# Editing a nanobody against a streptococcal CI-like repressor

The target is a phage-associated CI-like repressor from Streptococcus.

Target sequence: MPIENKDIFSKNLKYYMDKKGVDRNQLCSDLDLKYTTVRDWIKGITYPRIGKIELLANYFGINKSDLIEEKSTIPSATPKTVSNDVLRLDRDLPQKLDTVRKYASR

Starting nanobody, numbered sequentially along the chain: QVQLVESGGGLVQAGGSLRLSCAASGSIDSDIMMGWYRQAPGKQRELVAAINSRGKAYYADSVKGRFTLSRDNAKNTVYLQMNSLKPEDTAVYYCNVSDDDDYWGQGTQVTVSS

The two are predicted to dock like this:
Amino acid sequence: MPIENKDIFSKNLKYYMDKKGVDRNQLCSDLDLKYTTVRDWIKGITYPRIGKIELLANYFGINKSDLIEEKSTIPSATPKTVSNDVLRLDRDLPQKLDTVRKYASR
Amino acid sequence: QVQLVESGGGLVQAGGSLRLSCAASGSIDSDIMMGWYRQAPGKQRELVAAINSRGKAYYADSVKGRFTLSRDNAKNTVYLQMNSLKPEDTAVYYCNVSDDDDYWGQGTQVTVSS
Repeated sequence: MPIENKDIFSKNLKYYMDKKGVDRNQLCSDLDLKYTTVRDWIKGITYPRIGKIELLANYFGINKSDLIEEKSTIPSATPKTVSNDVLRLDRDLPQKLDTVRKYASR
Repeated sequence: QVQLVESGGGLVQAGGSLRLSCAASGSIDSDIMMGWYRQAPGKQRELVAAINSRGKAYYADSVKGRFTLSRDNAKNTVYLQMNSLKPEDTAVYYCNVSDDDDYWGQGTQVTVSS
């Protein structure tokens, strides 16, 4: 498996864009990126340089590995990246007991 | 082609301050990210701070509240004001201009003694 996997990066980038609630235009505006550059990353055509990976990781509040490594299991509410923060009120106490509790997981 | 001239590094005691500057020259688009990365011995290069062309700055968590990045678009120059320096801030600091290609300065040493 190649170290620089364009498809893995593309998948992770789309995931964190959805989680943060930003589209391609907002990402470009915030980080002074060209639209075609981000488009090609999203399509899996190109792979970013290390400086851009660092910048993106900082922007999303994540580690570089979260962008460049394949995810096997991610302990988060990944399928719901909508900005309805009410659904995530108790995230400060998540899954310490590996429990899906009604009051914590709603 | 872009040339980056860094200055302001040096030796300082913990709690002290330094101000880094980086002037970019050459064929530079007006809408580019500029910033600073650092690398300590045996560690990976990491983002310190970056600022977009409209003046919005992004900081690593480890430097928030202590470092301030500003830019002078007329001079294509960024300034990193580093206050309350700690020994863990010791590193080579690299200026970066992020375009289609990344352009890097030669680096300036910052050493913070206890």

All structures and binding effects described here are computed predictions, presumably reasonable, and none has been measured.

## 1. Y58P

What Y58P does, in the prediction, is reduce binding sharply. In the starting design, binder Y58 in CDR2 hydrogen-bonds to the backbone of target D30 and rests against target D30, L31 and Y59. The variant cannot be placed on the target with confidence. Proline lacks both the aromatic ring and the hydroxyl, and it constrains the backbone, so lost contacts and local distortion may both contribute. The starting design remains the running best.

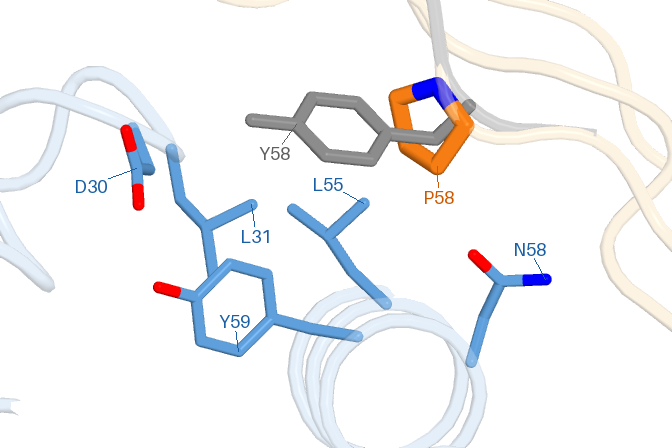
Y58P overlaid on the earlier pose near target D30, L31 and Y59, with the old side chain in gray, the new one in orange and target residues in blue. Only one of the repeated predictions is pictured each time, with dashes for its possible hydrogen bonds; the text follows the consensus of the predictions, so the two can differ.

## 2. Y59R

Next to the running best, the Y59R variant is predicted to bind the target far worse. Binder Y59 in CDR2 engages the target only through a backbone hydrogen bond to N58. Arginine could make the same bond, yet no reliable complex emerges, so the contacts do not explain the loss. The aromatic ring may support the nanobody's own structure here. The edit is dropped.

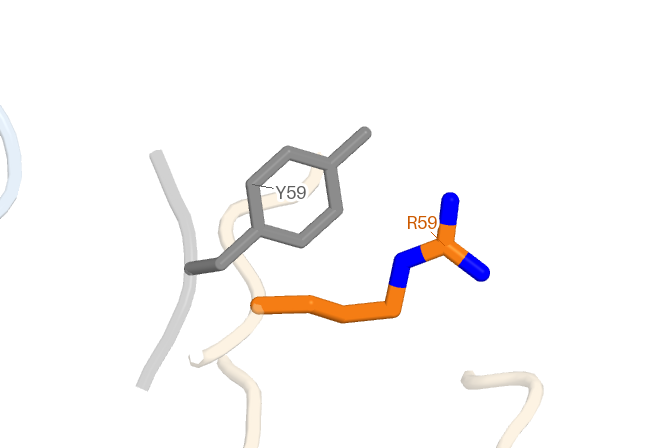
The Y59R edit, with no target residue near enough to be drawn.

## 3. S53E+Y58D

One would expect the S53E+Y58D variant, compared with the running best, to bind the target much more weakly. Binder S53 in CDR2 hydrogen-bonds to target D32 through both its backbone and its side chain, while binder Y58 lies against target D30, L31 and Y59. The variant's pose is too uncertain to assign contacts. Each edit puts a carboxylate beside a target aspartate, making repulsion plausible, but their effects cannot be separated. Neither is kept.

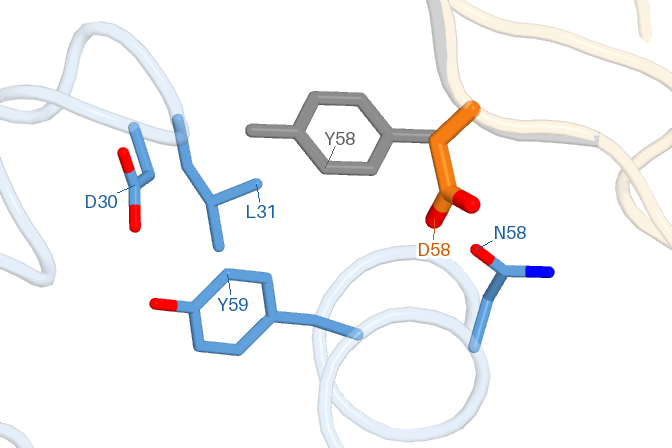
Y58D overlaid on the earlier pose, with target D30, L31, N58 and Y59.

## 4. I32P

Predicted binding strength for the I32P variant seems far lower than for the running best. Binder I32 in CDR1 only grazes target D32, so there is little direct contact to lose, yet the variant has no dependable pose. Proline may bend the loop and displace the neighbouring binder M33, which sits against target L31, D32 and L55. Isoleucine stays.

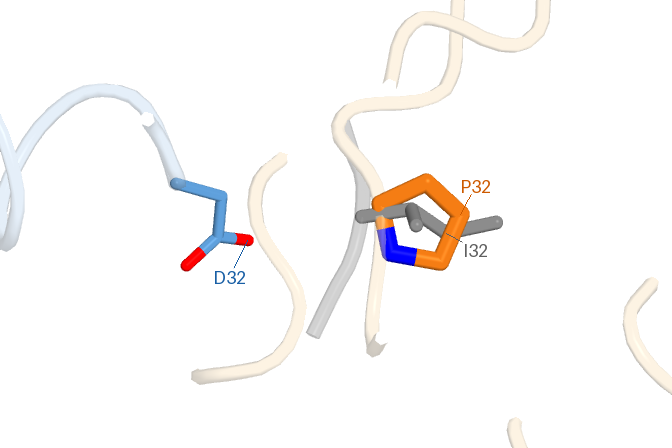
I32P overlaid on the earlier pose beside target D32.

## 5. D99R

Upon D99R, the modelled complex with the target forms more readily. Binder D99 in CDR3 makes a backbone hydrogen bond to target K52, whereas R99 lies against target K34. Elsewhere, binder N52 gains packing with target D30, while binder M33 loses contact with target D32 and binder W104 with target G51.

The long arginine side chain may offer useful packing surface, and it replaces one of four consecutive aspartates in a loop close to acidic target D32. Either could outweigh the lost contacts. The D99R variant becomes the running best.

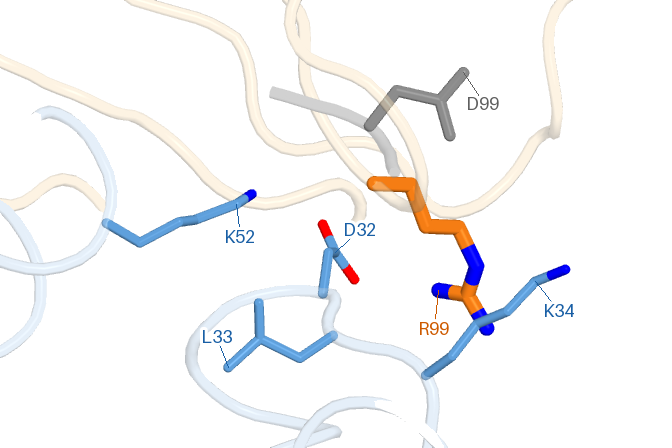
The D99R edit with target D32, L33, K34 and K52.

## 6. N52I

What N52I does, according to the model, is reduce binding greatly. Binder N52 in CDR2 hydrogen-bonds to the backbone of target D30 and also packs against that residue. With isoleucine, no convincing arrangement of the complex is found. A branched hydrocarbon cannot replace the amide's hydrogen bond and probably suits this polar spot poorly. Asparagine is retained.

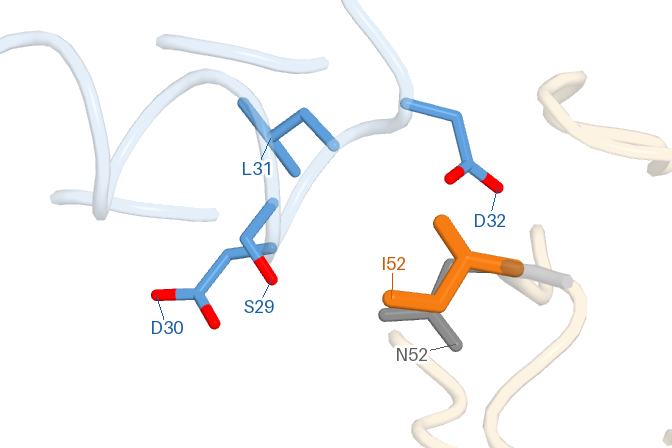
N52I overlaid on the earlier pose, with target S29, D30, L31 and D32.

## 7. Y59H

Next to the running best, the Y59H variant binds the target far worse in the prediction. As with arginine, the binding pose becomes uncertain, although the only contact of binder Y59 is its backbone bond to target N58. Histidine is aromatic but smaller and more polar than tyrosine, which suggests that a ring alone is not enough. The edit is discarded.

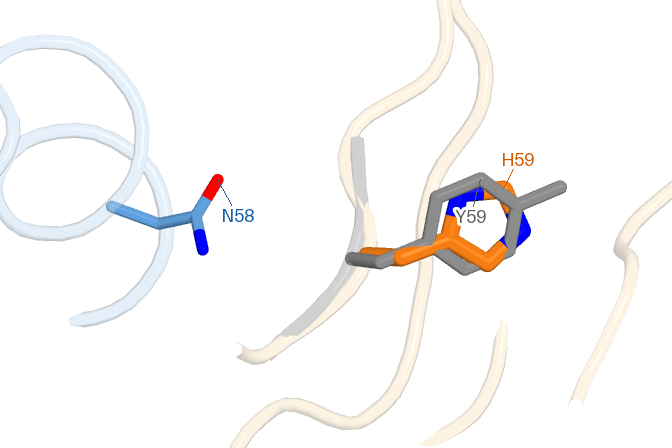
Y59H overlaid on the earlier pose near target N58.

## 8. Y59F+D102E

One would expect the Y59F+D102E variant, compared with the running best, to bind the target more tightly. Binder F59 preserves the backbone hydrogen bond to target N58. In CDR3, D102 gives up its salt bridge with target K52, and the longer E102 lies along target R49 and hydrogen-bonds to the backbone of target G51.

Binder K56 also gains a salt bridge with target D30, and binder W104 returns to target G51. Two contacts disappear: the packing of binder N52 on target D30 and a backbone bond from binder D100 to target R49. Glutamate's extra reach may help, and the hydroxyl at binder position 59 appears dispensable, but neither edit can be credited alone. Both join D99R in the running best.

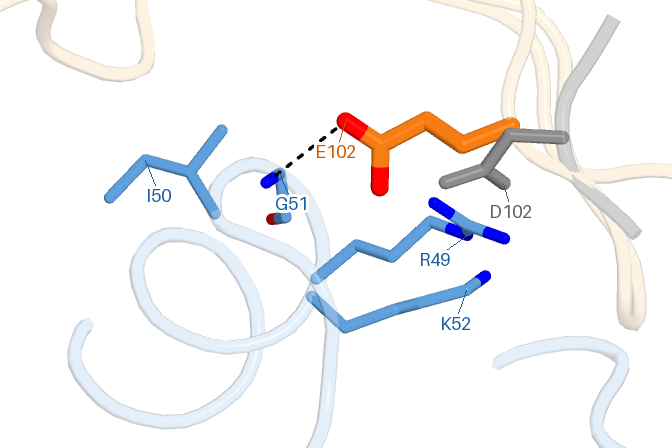
The D102E edit with target R49, I50, G51 and K52.

## 9. F59I

Binding strength computed for the F59I variant seems far lower than for the running best. Binder F59 makes the backbone bond to target N58, whereas the isoleucine variant has no trustworthy pose. Hydrophobicity alone therefore appears insufficient. Taken with the arginine and histidine designs, this points to a need for a six-membered aromatic ring, perhaps to hold the backbone in position. Phenylalanine stays.

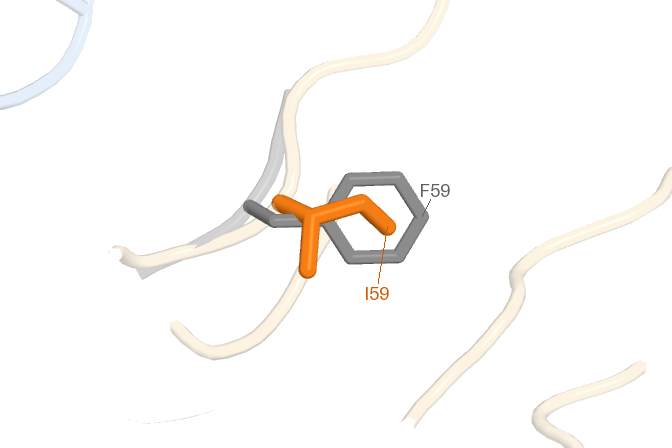
F59I overlaid on the earlier pose, with no target residue within drawing range.

## 10. M33R+S53T

Upon M33R+S53T, the complex with the target is predicted to form much less readily. Binder M33 in CDR1 covers target L31 and L55, and binder S53 makes two hydrogen bonds to target D32. The variant's placement is too doubtful to show what replaces these contacts. Arginine brings a charge to a leucine patch, while threonine adds a methyl group that could crowd the serine site. Either may be responsible, and both are dropped.

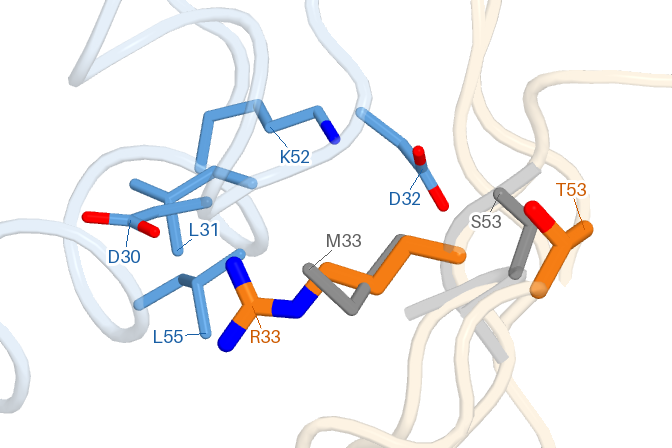
M33R+S53T overlaid on the earlier pose, with target D30, L31, D32, K52 and L55.

## 11. S53G

What S53G does, by prediction, is reduce binding substantially. Binder G53 keeps the backbone hydrogen bond to target D32 but loses the side-chain bond, and a new backbone bond from binder R99 to target K52 does not compensate. This single edit suggests that the serine hydroxyl matters, although glycine may also loosen the loop. Since the design containing threonine also fares poorly, serine's small size may count as well. Serine is kept.

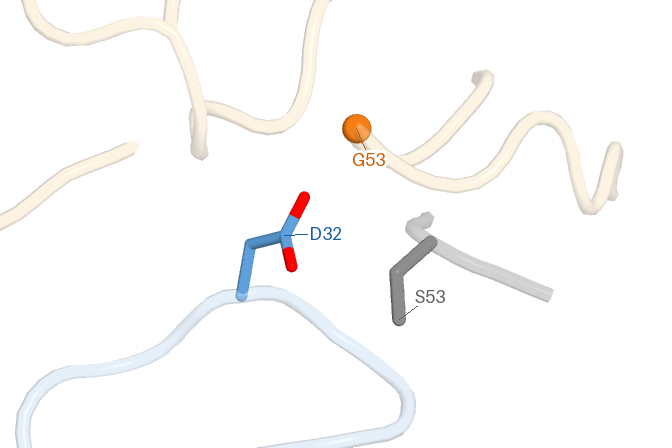
The S53G edit beside target D32.

## 12. Y58H

Next to the running best, the Y58H variant is predicted to bind the target worse. Like tyrosine, binder H58 hydrogen-bonds to the backbone of target D30 and touches target L31 and Y59, and it additionally reaches target L55. Binder N52 gains a bond to the backbone of target S29 and packing with target D32, while binder K56 settles against target D30.

The contacts do not account for the decline. The smaller, more polar ring may be a poorer match for this largely hydrophobic patch. The running best is unchanged.

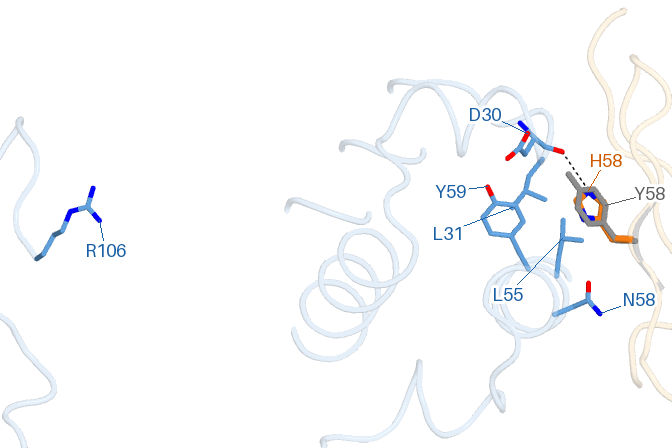
The Y58H edit with target D30, L31, L55 and Y59.

## 13. I32G+Y58L

One would expect the I32G+Y58L variant, compared with the running best, to bind the target more weakly. Binder G32, like isoleucine, only brushes target D32. Binder L58 packs against target L55 and Y59 but loses tyrosine's contact with target L31 and its bond to the backbone of target D30.

Binder M33 regains target D32, binder N52 bonds to the backbone of target S29, and binder D31 no longer sits close to the like charge of target D32, but binder W104 leaves target G51. The lost tyrosine contacts or a more flexible CDR1 could explain the result. Neither edit is carried forward.

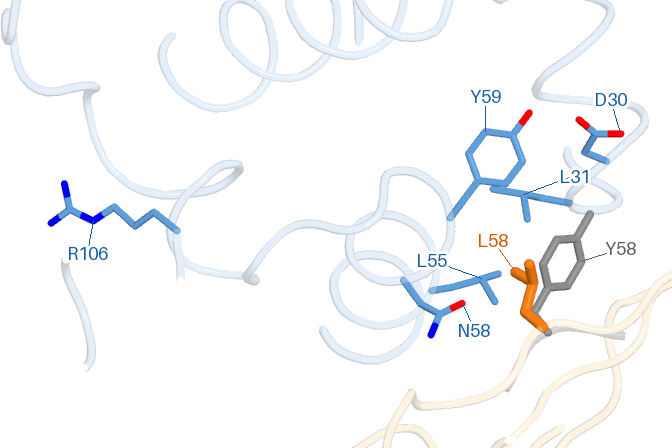
The Y58L edit with target D30, L31, L55 and Y59.

## 14. Y58F+R99Y

Binding strength for the Y58F+R99Y variant seems, in the model, far lower than for the running best. Binder F58 lies against target D30, L31 and Y59 but has no hydroxyl to bond to the D30 backbone. Binder Y99 maintains the packing on target K34 and adds a backbone bond to target K52. The close approach of binder D31 to target D32 is also relieved.

With packing largely preserved, the missing hydroxyl at position 58 and the missing positive charge at position 99 are both plausible causes. This design cannot distinguish them, and it is set aside.

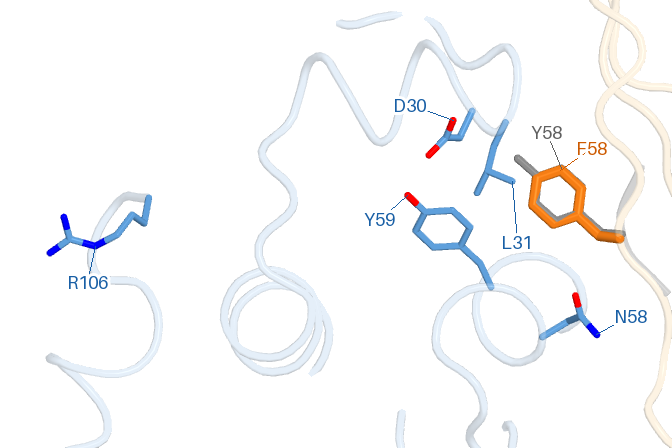
The Y58F edit with target D30, L31, N58 and Y59.

## 15. D31N

Upon D31N, the predicted complex with the target forms more readily. Binder D31 in CDR1 places a negative charge close to target D32. N31 has nearly the same shape but is neutral, and it touches D32 only lightly. The gain therefore probably comes from removing repulsion. The designs in which this close approach disappears alongside other edits show that such relief need not offset losses elsewhere. D31N is added to the running best.

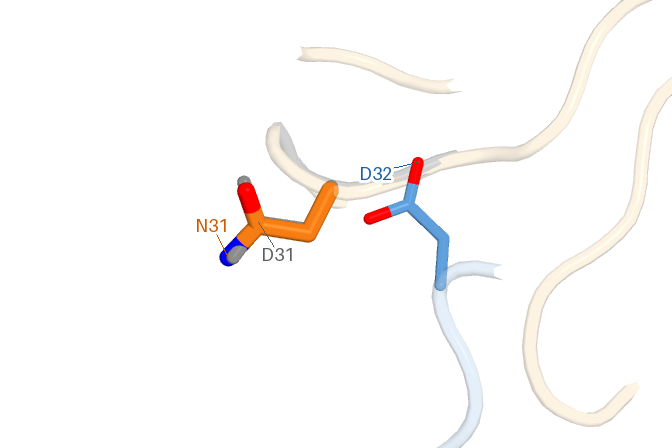
The D31N edit beside target D32.

## 16. M33F

What M33F does, as modelled, is reduce binding severely. Binder F33 touches the same target residues as methionine, L31, D32 and L55, and the only contact lost is a hydrogen bond from binder D100 to target T37. This hardly explains so large a drop. A rigid, bulky ring may fit between the partners less well than flexible methionine. The edit is not kept.

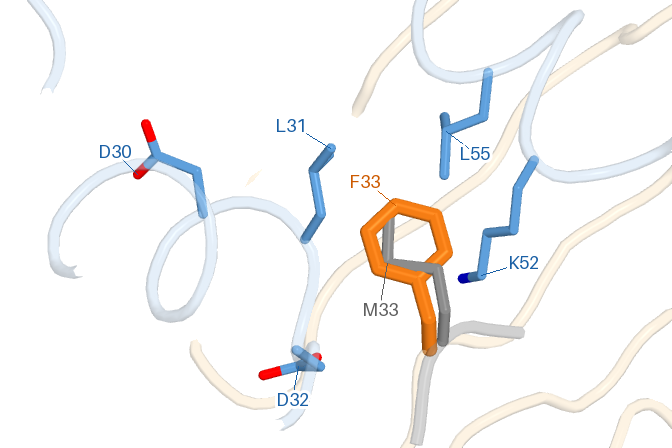
The M33F edit with target L31, D32, K52 and L55.

## 17. D101E

Next to the running best, the D101E variant is predicted to bind the target about equally well. Binder D101 in CDR3 forms a salt bridge with target R49 in the starting design but now makes only marginal contact, as does E101. The bond from binder D100 to target T37 is again lost, here without evident cost. The position appears peripheral enough to accept either acidic residue, and the running best keeps aspartate.

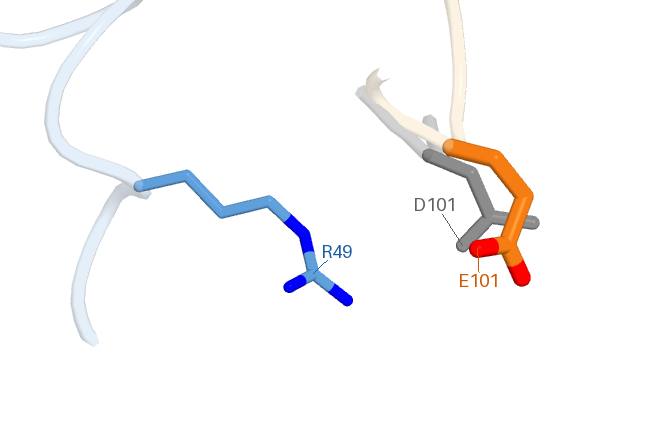
The D101E edit near target R49.

## 18. S98G

One would expect the S98G variant, compared with the running best, to bind the target about as tightly. Binder S98 in CDR3 hydrogen-bonds to target K52, and G98 does so through its backbone instead. Binder R99 gains packing with target L33 and a backbone bond to target K52, while binder D100 packs against target T37. These adjustments may compensate for the missing hydroxyl. With no clear gain, the edit is not adopted.

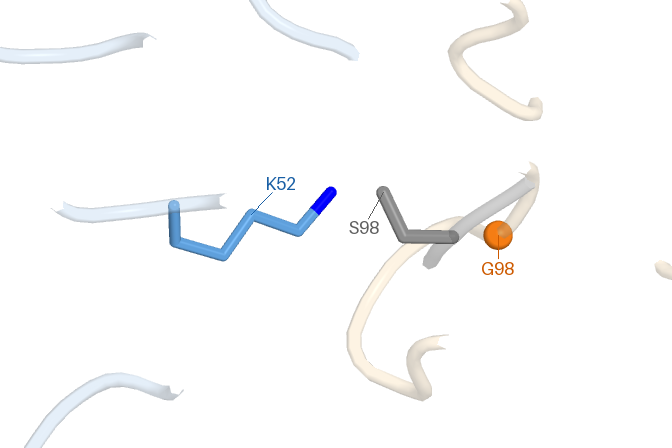
The S98G edit beside target K52.

## The best design and what the target favors

The best design is D31N+Y59F+D99R+D102E. It is predicted to bind far better than the starting nanobody, and its interface is modelled with confidence.

Final sequence: QVQLVESGGGLVQAGGSLRLSCAASGSIDSNIMMGWYRQAPGKQRELVAAINSRGKAYFADSVKGRFTLSRDNAKNTVYLQMNSLKPEDTAVYYCNVSRDDEYWGQGTQVTVSS

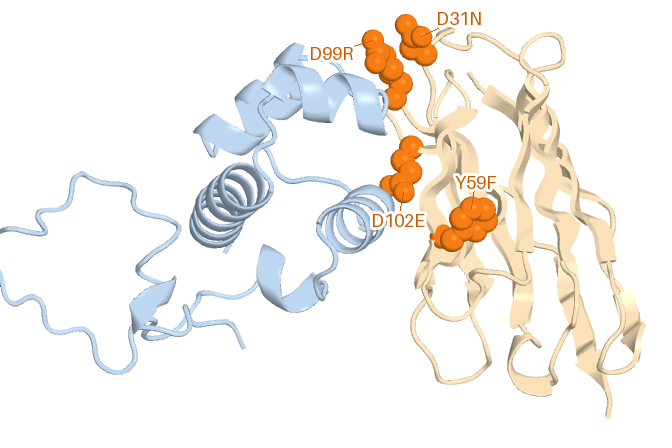
The whole final complex, with the target in pale blue, the binder in pale orange and side chains that differ from the start as orange spheres.

The predictions favor a closely matched polar CDR2 along target S29, D30 and D32. Binder N52 supplies an amide to the D30 backbone, S53 a small hydroxyl to D32, and K56 a positive charge to D30, while R54 bonds to S29. Near target D32, neutral asparagine is preferred to aspartate at binder position 31.

The hydrophobic patch of target L31, L55 and Y59 favors flexible methionine at binder position 33 and tyrosine, with both ring and hydroxyl, at 58. Binder position 59 accepts tyrosine or phenylalanine, although it contacts the target only through its backbone. Framework residues Y37, Q44, L47 and W104 of the binder extend the interface across target G51, E54, L55, N58 and K64, but their preferences are untested.

In CDR3, the predictions favor R99, which packs against target K34 and bonds to the D32 backbone, beside D100, which forms a salt bridge with K34. Binder E102 reaches target R49 and G51, though its benefit is seen only together with Y59F. Binder positions 98 and 101 tolerate the small changes tried.

The predictions argue against proline at binder positions 32 and 58, a bulky ring at 33, isoleucine at 52, glycine at 53, and arginine, histidine or isoleucine at 59. They also suggest keeping negative charge away from target D30 and D32.